Recognition of an Enterobacterales transcriptional regulator by a nanobody

A glycine, with no side chain to offer, presented its backbone at the centre of the site examined here. It belonged to a strand in the C-terminal region of a transcriptional regulatory protein from Enterobacterales. Together with an adjoining loop and a neighbouring helix, that strand formed the surface against which a series of nanobody variants was ranked.

Target sequence: MKYIINLIITFDPDSRLLMLRDNDQLTIGLSKPGNRLLIELVKNNRNELTRETLIKHVWEDYGFSPSSATLSNHISELRKAFEALGVSKDILLTVPRVGFKMDAEIHPETKPPKEDGSVEMVAPRGYHE

Starting nanobody: QVQLVETGGGLVQPGGSLRLSCTASGFTFSKYLMNWVRQAPGKGLEWLSLIFHIGTYISYADSVKGRFTISRDNAKNTLYLQMNSLQPDDTAVYFCARATGLGIGTGTVRFDHWGQGTQVTVSS

Predicted structure:
Amino acid sequence: MKYIINLIITFDPDSRLLMLRDNDQLTIGLSKPGNRLLIELVKNNRNELTRETLIKHVWEDYGFSPSSATLSNHISELRKAFEALGVSKDILLTVPRVGFKMDAEIHPETKPPKEDGSVEMVAPRGYHE
Amino acid sequence: QVQLVETGGGLVQPGGSLRLSCTASGFTFSKYLMNWVRQAPGKGLEWLSLIFHIGTYISYADSVKGRFTISRDNAKNTLYLQMNSLQPDDTAVYFCARATGLGIGTGTVRFDHWGQGTQVTVSS
């Protein structure tokens, strides 16, 4: 299932892609943990999620033992993705001494994604589990 | 027909500067992520820098960070690379490349078009 975020972003969890609805010529790819993290934040939109809950659901339930910086690094990945699309950082909030909260308007979409063939190169610093 | 034409290459001394331009035609330039890539003699392609469609995000390879500056002028359909403090190992053919996607999480860029390139030679 795809999500429409703030009426302007399409999030496709199956392809791990973000894009602007009015610009289908540009896509942003997420890491596997970054994608799982965004799914958790979207499903719990406007609710505070503790660091412990996010670590459990995004990493530990999948058999990973994350470092202390792993969650914050993937929060940074998501913030960079939204910033690159020109969207306010206010969509993803830090809740001091608790964790994080997504604050957005979210609706499901049924429109299928598009794919193409292209040449890939290693470029910006990637994020790891 | 998508076209990307690089200009501004040439021969410079070590420590010198050059400014490359890439003029785009045949597509809506302001909708695309644009990149600079180079190929040194006998080597593979090296990604250097990217700039998002309206300039909201810029990234550089560590090898050129602080020396090279990417910019774009969407009104003129032109991408730029200002190269300072050039050294002999910057000698390469420089390509401007159009991309449709950025894997922020994976560190990958997908290119679908690039130009013929412009030669930059750094030699005394």
């Amino acid at each position: 299932m795809k999500y429409i975020i703030n009426l302007i972003i399409t999030f496709d969890p199956d392809s791990r892609l973000l894009m602007l609805r009015d610009n289908d010529q540009l896509t942003i790819g997420l890491s596997k943990p970054g994608n799982r993290l965004l799914i958790e934040l979207v499903k719990n939109n406007r609710n505070e999620l503790t660091r412990e809950t996010l670590i459990k659901h995004v990493w530990e339930d999948y058999g990973f033992s994350p470092s202390s910086a792993t969650l914050s690094n993937h929060i940074s990945e998501l913030r960079k993705a939204f910033e690159a699309l020109g969207v306010s950082k206010d969509i993803l909030l830090t809740v001091p001494r608790v964790g994080f909260k997504m604050d957005a308007e979210i609706h499901p979409e049924t429109k299928p994604p598009k794919e193409d063939g292209s040449v890939e190169m290693v470029a910006p610093r990637g994020y790891h589990e | 027909q998508v076209q990307l034409v690089e200009t501004g290459g040439g021969l410079v001394q070590p420590g010198g500067s050059l400014r490359l331009s890439c003029t785009a035609s045949g597509f809506t330039f302001s909708k695309y992520l644009m990149n600079w890539v180079r190929q040194a003699p006998g080597k593979g392609l090296e990604w250097l820098s990217l700039i998002f469609h309206i300039g909201t995000y810029i990234s550089y390879a560590d090898s050129v960070k602080g020396r090279f500056t990417i910019s774009r002028d969407n009104a003129k359909n032109t991408l730029y690379l200002q190269m300072n403090s050039l050294q002999p190992d910057d000698t390469a053919v420089y390509f401007c490349a159009r991309a449709t996607g950025l894997g922020i999480g994976t560190g990958t860029v997908r290119f679908d078009h690039w130009g013929q390139g412009t030669q930059v030679t750094v030699s005394s």

All structures were predictions, and every effect on binding was a computed judgement of the interface rather than a measurement. Residues were numbered sequentially along each chain, without an antibody numbering scheme.

In the starting model, CDR3 residues Thr100, Leu102 and Ile104 formed backbone hydrogen bonds with the target strand at Thr27 and Gly29. In CDR1, Lys31, Tyr32 and Leu33 met the target loop carrying Asn23, Gln25 and Leu26. CDR2 spanned target Leu26, Ile28 and the helix residue Ala84, using Phe52, His53, Thr56 and Tyr57. Each candidate carried substitutions in the nanobody and was compared with the current lead, initially the starting design.

1. The pair I104N and F111W was strongly disfavored by the calculation. In the current lead, Ile104 bonded to target Gly29 through its backbone while its side chain lay against Ile28, Lys80 and Ala81, bridging strand and helix. Phe111, also in CDR3, had no stable target contact. The candidate could not be placed reliably. A polar amide probably suited that largely nonpolar patch poorly, although the tryptophan may have contributed.

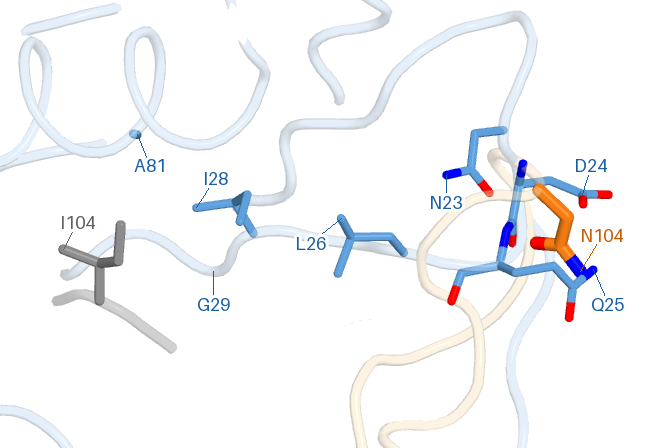
I104N laid onto the lead's pose, with the old side chain gray, the new one orange and target residues, including Ile28, Gly29 and Ala81, blue. In every panel, a dashed line is a polar contact in that particular model; some don't hold up in repeat predictions, and the text doesn't count them.

2. With L102A and G105Y, the modelled interface deteriorated sharply. Leu102 had paired its backbone with target Thr27 and Gly29, and Gly105 had only grazed Gly29, Ser31 and Glu77. No dependable arrangement emerged for the variant. Alanine can in principle make the same backbone bonds, so the cause may have been the shortened side chain, the added ring or both.

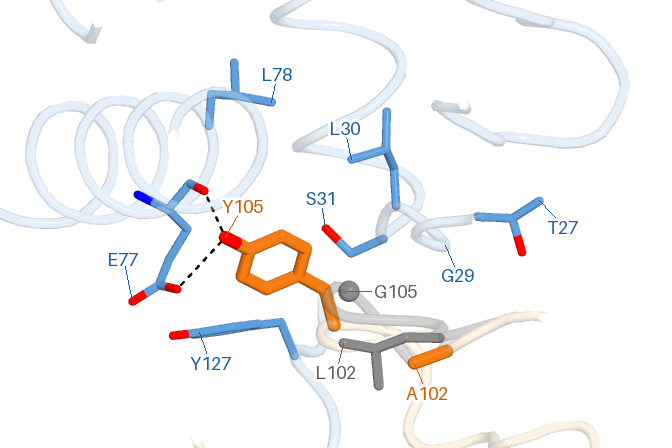
L102A and G105Y with target residues including Thr27, Gly29, Ser31 and Glu77.

3. The T56K candidate was expected to be a weaker binder. Thr56 in CDR2 had formed a hydrogen bond to the backbone of target Ala84, near the end of the helix. Lysine replaced a short hydroxyl-bearing side chain with a long cationic one, which plausibly fitted less well there, but the model was too uncertain to show its contacts.

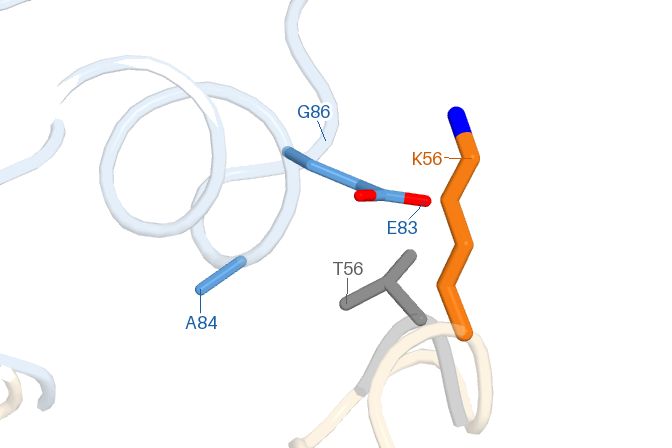
T56K with target Glu83, Ala84 and Gly86.

4. G107Y was disfavored by the calculation. Gly107 in CDR3 had no persistent partner on the target, and the variant had no well-defined binding mode, so contacts did not explain the result. The loop may have needed the conformational freedom of glycine.

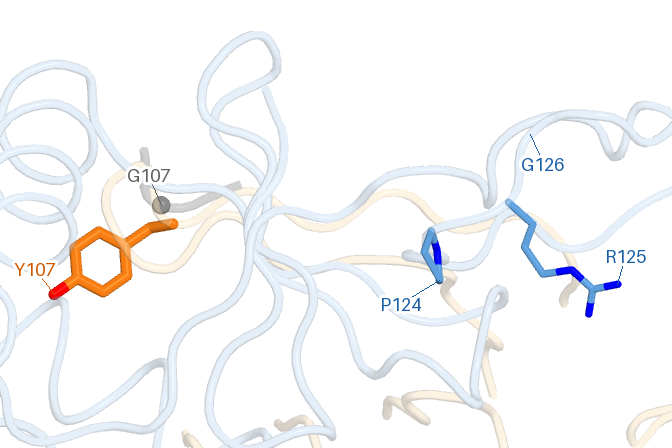
G107Y with target Pro124, Arg125 and Gly126.

5. Combining L102Y with I104T gave a candidate expected to bind much more weakly. Both original residues had hydrogen-bonded to the backbone of the target strand, and the new complex could not be modelled with confidence. Threonine is branched like isoleucine but offers less hydrocarbon to target Ile28 and Ala81, while tyrosine adds bulk beside the paired backbones. Either could have been responsible.

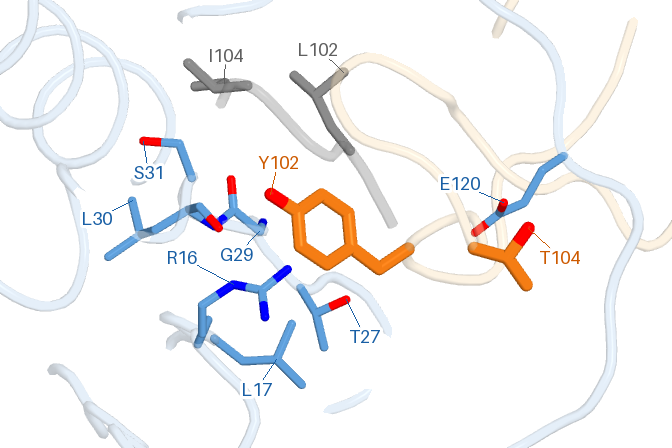
L102Y and I104T laid onto the lead's pose, with target Thr27, Gly29, Leu30 and Ser31.

6. After G101S and F111L, the modelled interface deteriorated. Gly101 had brushed target Thr27, Phe111 had made no lasting contact, and the placement of the variant was uncertain. Because Gly101 lay between two nanobody residues bonded to the target strand, even a small side chain might have disturbed the pairing. An effect of Leu111 on loop shape was also possible.

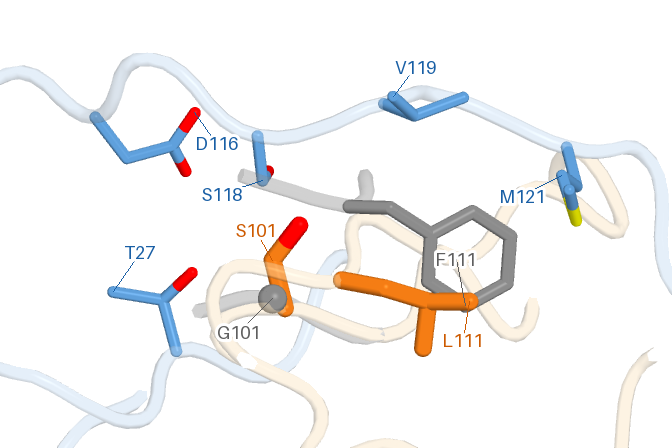
G101S and F111L with target Thr27, Asp116, Ser118, Val119 and Met121.

7. I104R together with G105W was heavily disfavored by the calculation. The isoleucine that had rested on target Ile28, Lys80 and Ala81 became a long cation, and the adjacent glycine became the largest aromatic residue. No trustworthy geometry resulted. Repulsion from target Lys80 and crowding near the strand were both reasonable explanations.

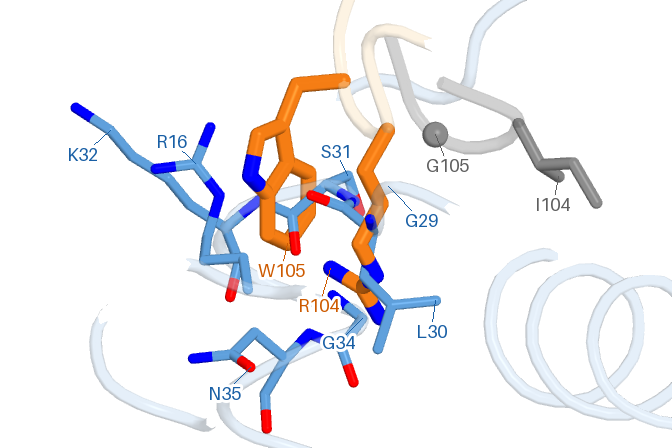
I104R and G105W laid onto the lead's pose, with target Gly29, Leu30, Ser31 and Lys32.

8. L102R alone produced a large deterioration of the modelled interface and left the nanobody without a settled position. The bonds from Leu102 to target Thr27 and Gly29 used only backbone atoms, which arginine also has, so they did not account for the loss. The side chain evidently mattered, perhaps because a medium-sized nonpolar group helped seat the loop along the strand.

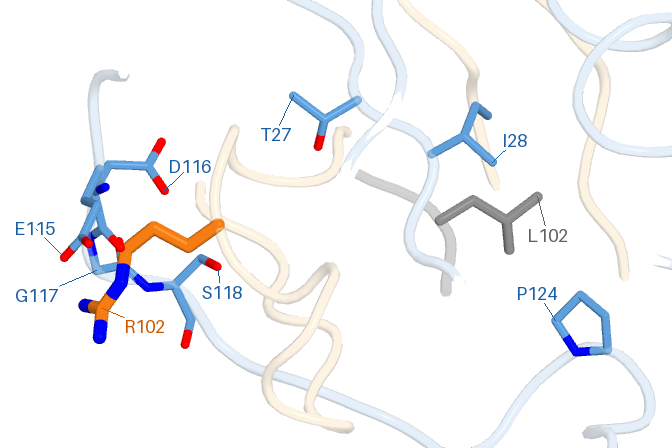
L102R laid onto the lead's pose, with target residues including Thr27 and Ile28.

9. T56S left the modelled interface about as good as before, and the current lead was retained. The hydrogen bond from Thr56 to target Ala84 gave way to a faint contact between serine and Glu83, and nanobody Ile104 lost its packing against target Lys80. Neither interaction therefore seemed essential. By inference, lysine at position 56 had suffered more from its length or charge than from removal of the threonine's bond.

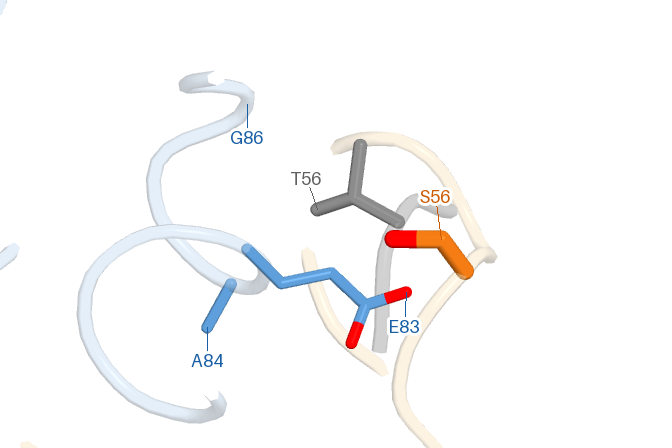
T56S with target Glu83, Ala84 and Gly86.

10. On its own, G105Y was expected to give a far weaker binder. The light contacts of Gly105 with target Gly29, Ser31 and Glu77 had no reliably modelled counterpart in the variant. The tyrosine was thus sufficient for a large predicted loss without the L102A of candidate 2. A glycine that scarcely touches its partner may still be needed, because space is tight or the backbone must turn there.

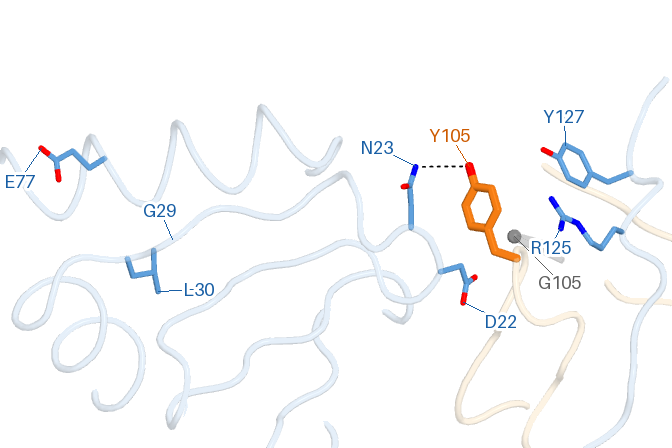
G105Y with target residues including Gly29, Leu30 and Glu77.

11. The CDR1 substitution L33Y was disfavored by the calculation. Leu33 had made a simple aliphatic contact with target Leu26, whereas the tyrosine variant could not be positioned with any certainty. A larger, rigid ring with a polar tip was probably a poorer match for that leucine.

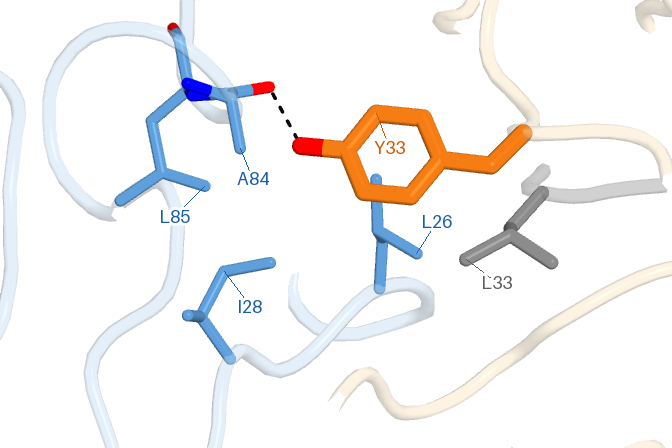
L33Y with target Leu26, Ile28, Ala84 and Leu85.

12. When K31R was paired with T106P, the modelled interface deteriorated severely. Lys31 had lain against target Asn23 and Gln25, with a backbone hydrogen bond to Asn23, while Thr106 in CDR3 had no regular target contact. The variant's contacts remained unresolved. Arginine preserves the charge and proline restricts the backbone, making distortion of CDR3 a plausible cause, but neither substitution was tested alone.

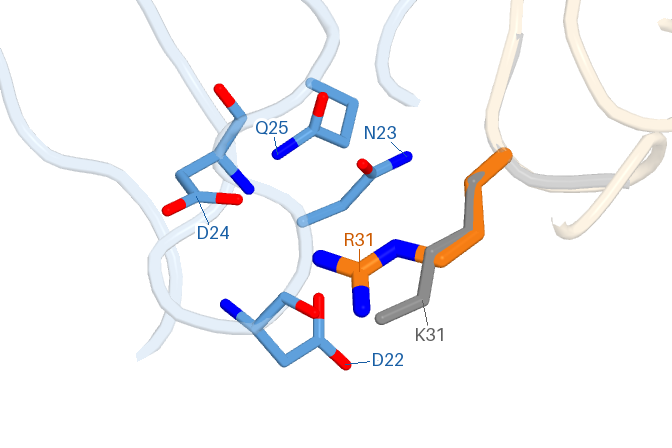
K31R laid onto the lead's pose, with target Asp22, Asn23, Asp24 and Gln25.

13. The candidate bearing L33I and I104Q was expected to be a much weaker binder. One substitution shifted the branch point of the side chain facing target Leu26, and the other put an amide where isoleucine had met Ile28, Lys80 and Ala81. No convincing complex was obtained. The outcome was consistent with a need for hydrocarbon at position 104, though Ile33 could have shared the blame.

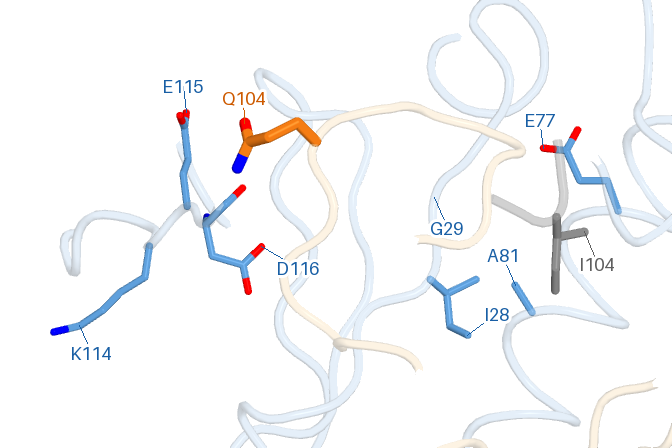
I104Q laid onto the lead's pose, with target Ile28, Gly29, Glu77 and Ala81.

14. I104K with G105Q was disfavored by a wide margin in the calculation. The nonpolar bridge between target strand and helix was exchanged for a charged side chain, and the glycine skimming Gly29, Ser31 and Glu77 gained bulk. The binding orientation was again indeterminate. Since replacing Gly105 had already proved costly by itself, the loss could not be assigned to lysine alone.

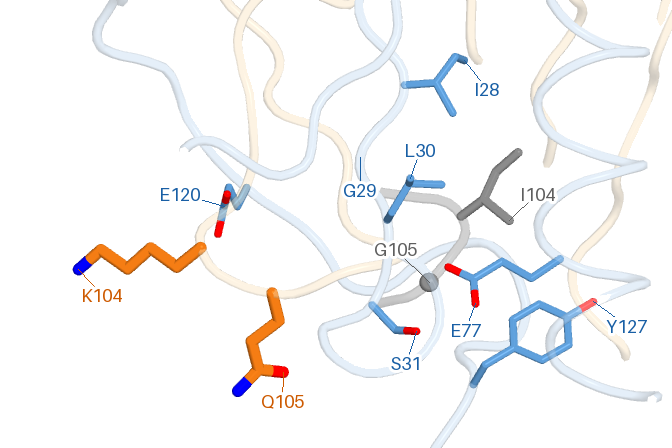
I104K and G105Q laid onto the lead's pose, with target Ile28, Gly29, Ser31 and Glu77.

15. With G103E, the modelled interface improved greatly, and this candidate became the current lead. Gly103 had lightly touched target Gly29, and glutamate added only a slight contact with Leu30. Elsewhere, nanobody His53 gained packing against target Leu85 and Ile104 against Glu77, while Thr100 lost one of its hydrogen bonds to Thr27. No salt bridge accounted for the gain. Replacing a flexible glycine may instead have steadied CDR3 and let the nanobody sit closer to the helix.

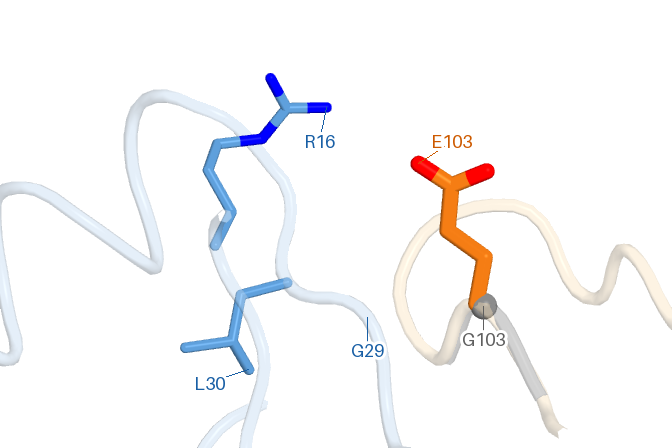
G103E with target Arg16, Gly29 and Leu30.

16. R110A, made on the Glu103 lead, was neither favored nor disfavored by the calculation and was not carried forward. Arg110 in CDR3 had leaned on target Glu120, outside the main site, and alanine kept no consistent contact. That peripheral interaction apparently contributed little, despite the complementary charges.

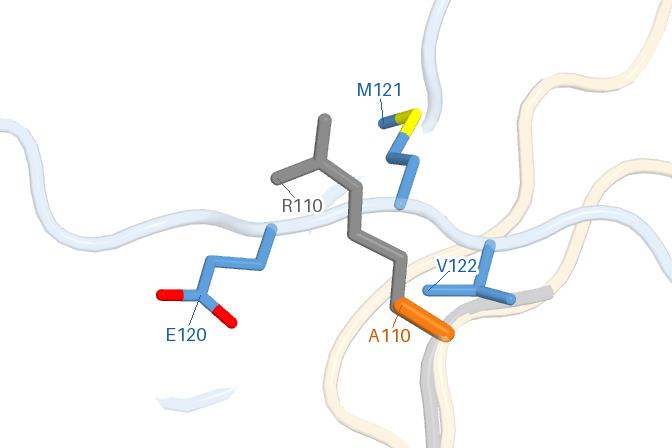
R110A, with the previous nanobody laid onto the new pose, beside target Glu120, Met121 and Val122.

17. F52N and D112S together were favored by the calculation, and both joined Glu103 in the current lead. Phe52 had covered target Leu26, Ile28 and Ala84, whereas asparagine formed a hydrogen bond to the Ala84 backbone. Asp112 in CDR3 had grazed target Ser118, and serine had no stable partner. The nanobody shifted: its Tyr57 gained packing against target Glu83 and its Leu102 against Ile28, Thr100 recovered its bond to Thr27, and Thr56 lost its bond to Ala84. The smaller residue at position 52 may have allowed this reseating while taking over the role of Thr56, but the two substitutions were never separated.

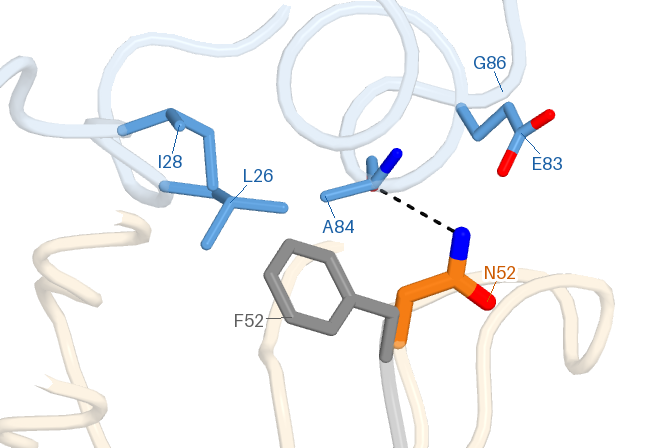
F52N with target Leu26, Ile28, Glu83, Ala84 and Gly86.

18. Adding Y32E and L33F was expected to weaken binding, so the current lead stood. Tyr32 had both packed against and hydrogen-bonded to target Gln25, while glutamate bonded to Asn23 instead. Phe33 kept the contact with target Leu26 and reached Ile28 and Ala84 as well. Nanobody Lys31 traded packing against Gln25 for Asp22, Thr100 exchanged a bond to Thr27 for one to the Gln25 backbone, and His53 lost Leu26. The new contacts seemingly failed to repay this disturbance around the target loop, although the share of each substitution was unknown.

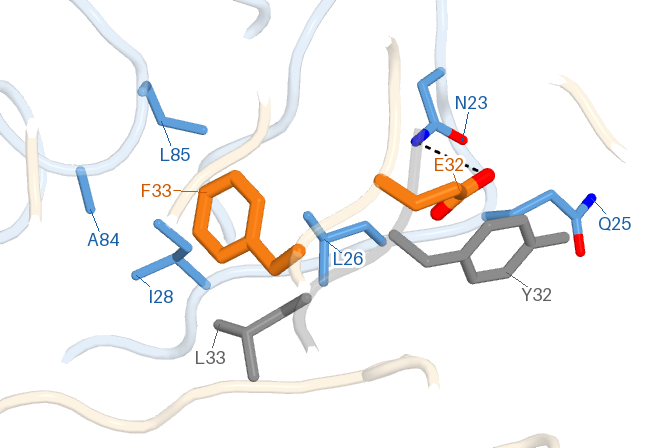
Y32E and L33F with target Asn23, Gln25, Leu26, Ile28 and Ala84.

The best design overall was candidate 17, carrying F52N, G103E and D112S. Its interface was modelled with confidence, and it was expected to be a much stronger binder than the starting nanobody.

Final sequence: QVQLVETGGGLVQPGGSLRLSCTASGFTFSKYLMNWVRQAPGKGLEWLSLINHIGTYISYADSVKGRFTISRDNAKNTLYLQMNSLQPDDTAVYFCARATGLEIGTGTVRFSHWGQGTQVTVSS

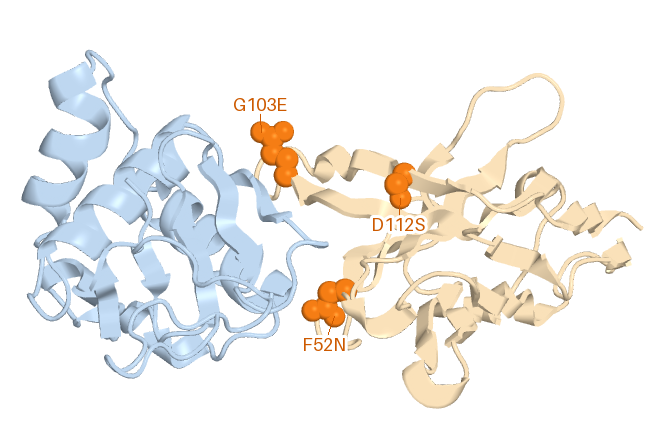
The whole final complex, with the target pale blue, the nanobody pale orange and the side chains changed by F52N, G103E and D112S as orange spheres.

Against this target, the predictions favored a CDR3 that paired with the backbone of Thr27 and Gly29 through nanobody positions 100, 102 and 104. The preferred loop had leucine at 102, glutamate rather than glycine at 103, and glycine at 105. It also kept a nonpolar isoleucine at 104 between target Ile28 and the helix, although that residue was only ever replaced alongside another. In CDR1, Lys31 and Tyr32 engaged the polar target residues Asn23 and Gln25, and aliphatic Leu33 met Leu26. In CDR2, His53 lay against target Leu20, Leu26 and Leu85, the Tyr57 ring covered Glu83 and Ala84, and a small polar Asn52, favored in company with Ser112, bonded to the Ala84 backbone.

The calculations tolerated serine at nanobody position 56 and alanine at 110. They argued against arginine at 102, lysine at 56 and tyrosine at 33, 105 or 107, and, on the evidence of paired substitutions, against polar or charged residues at 104.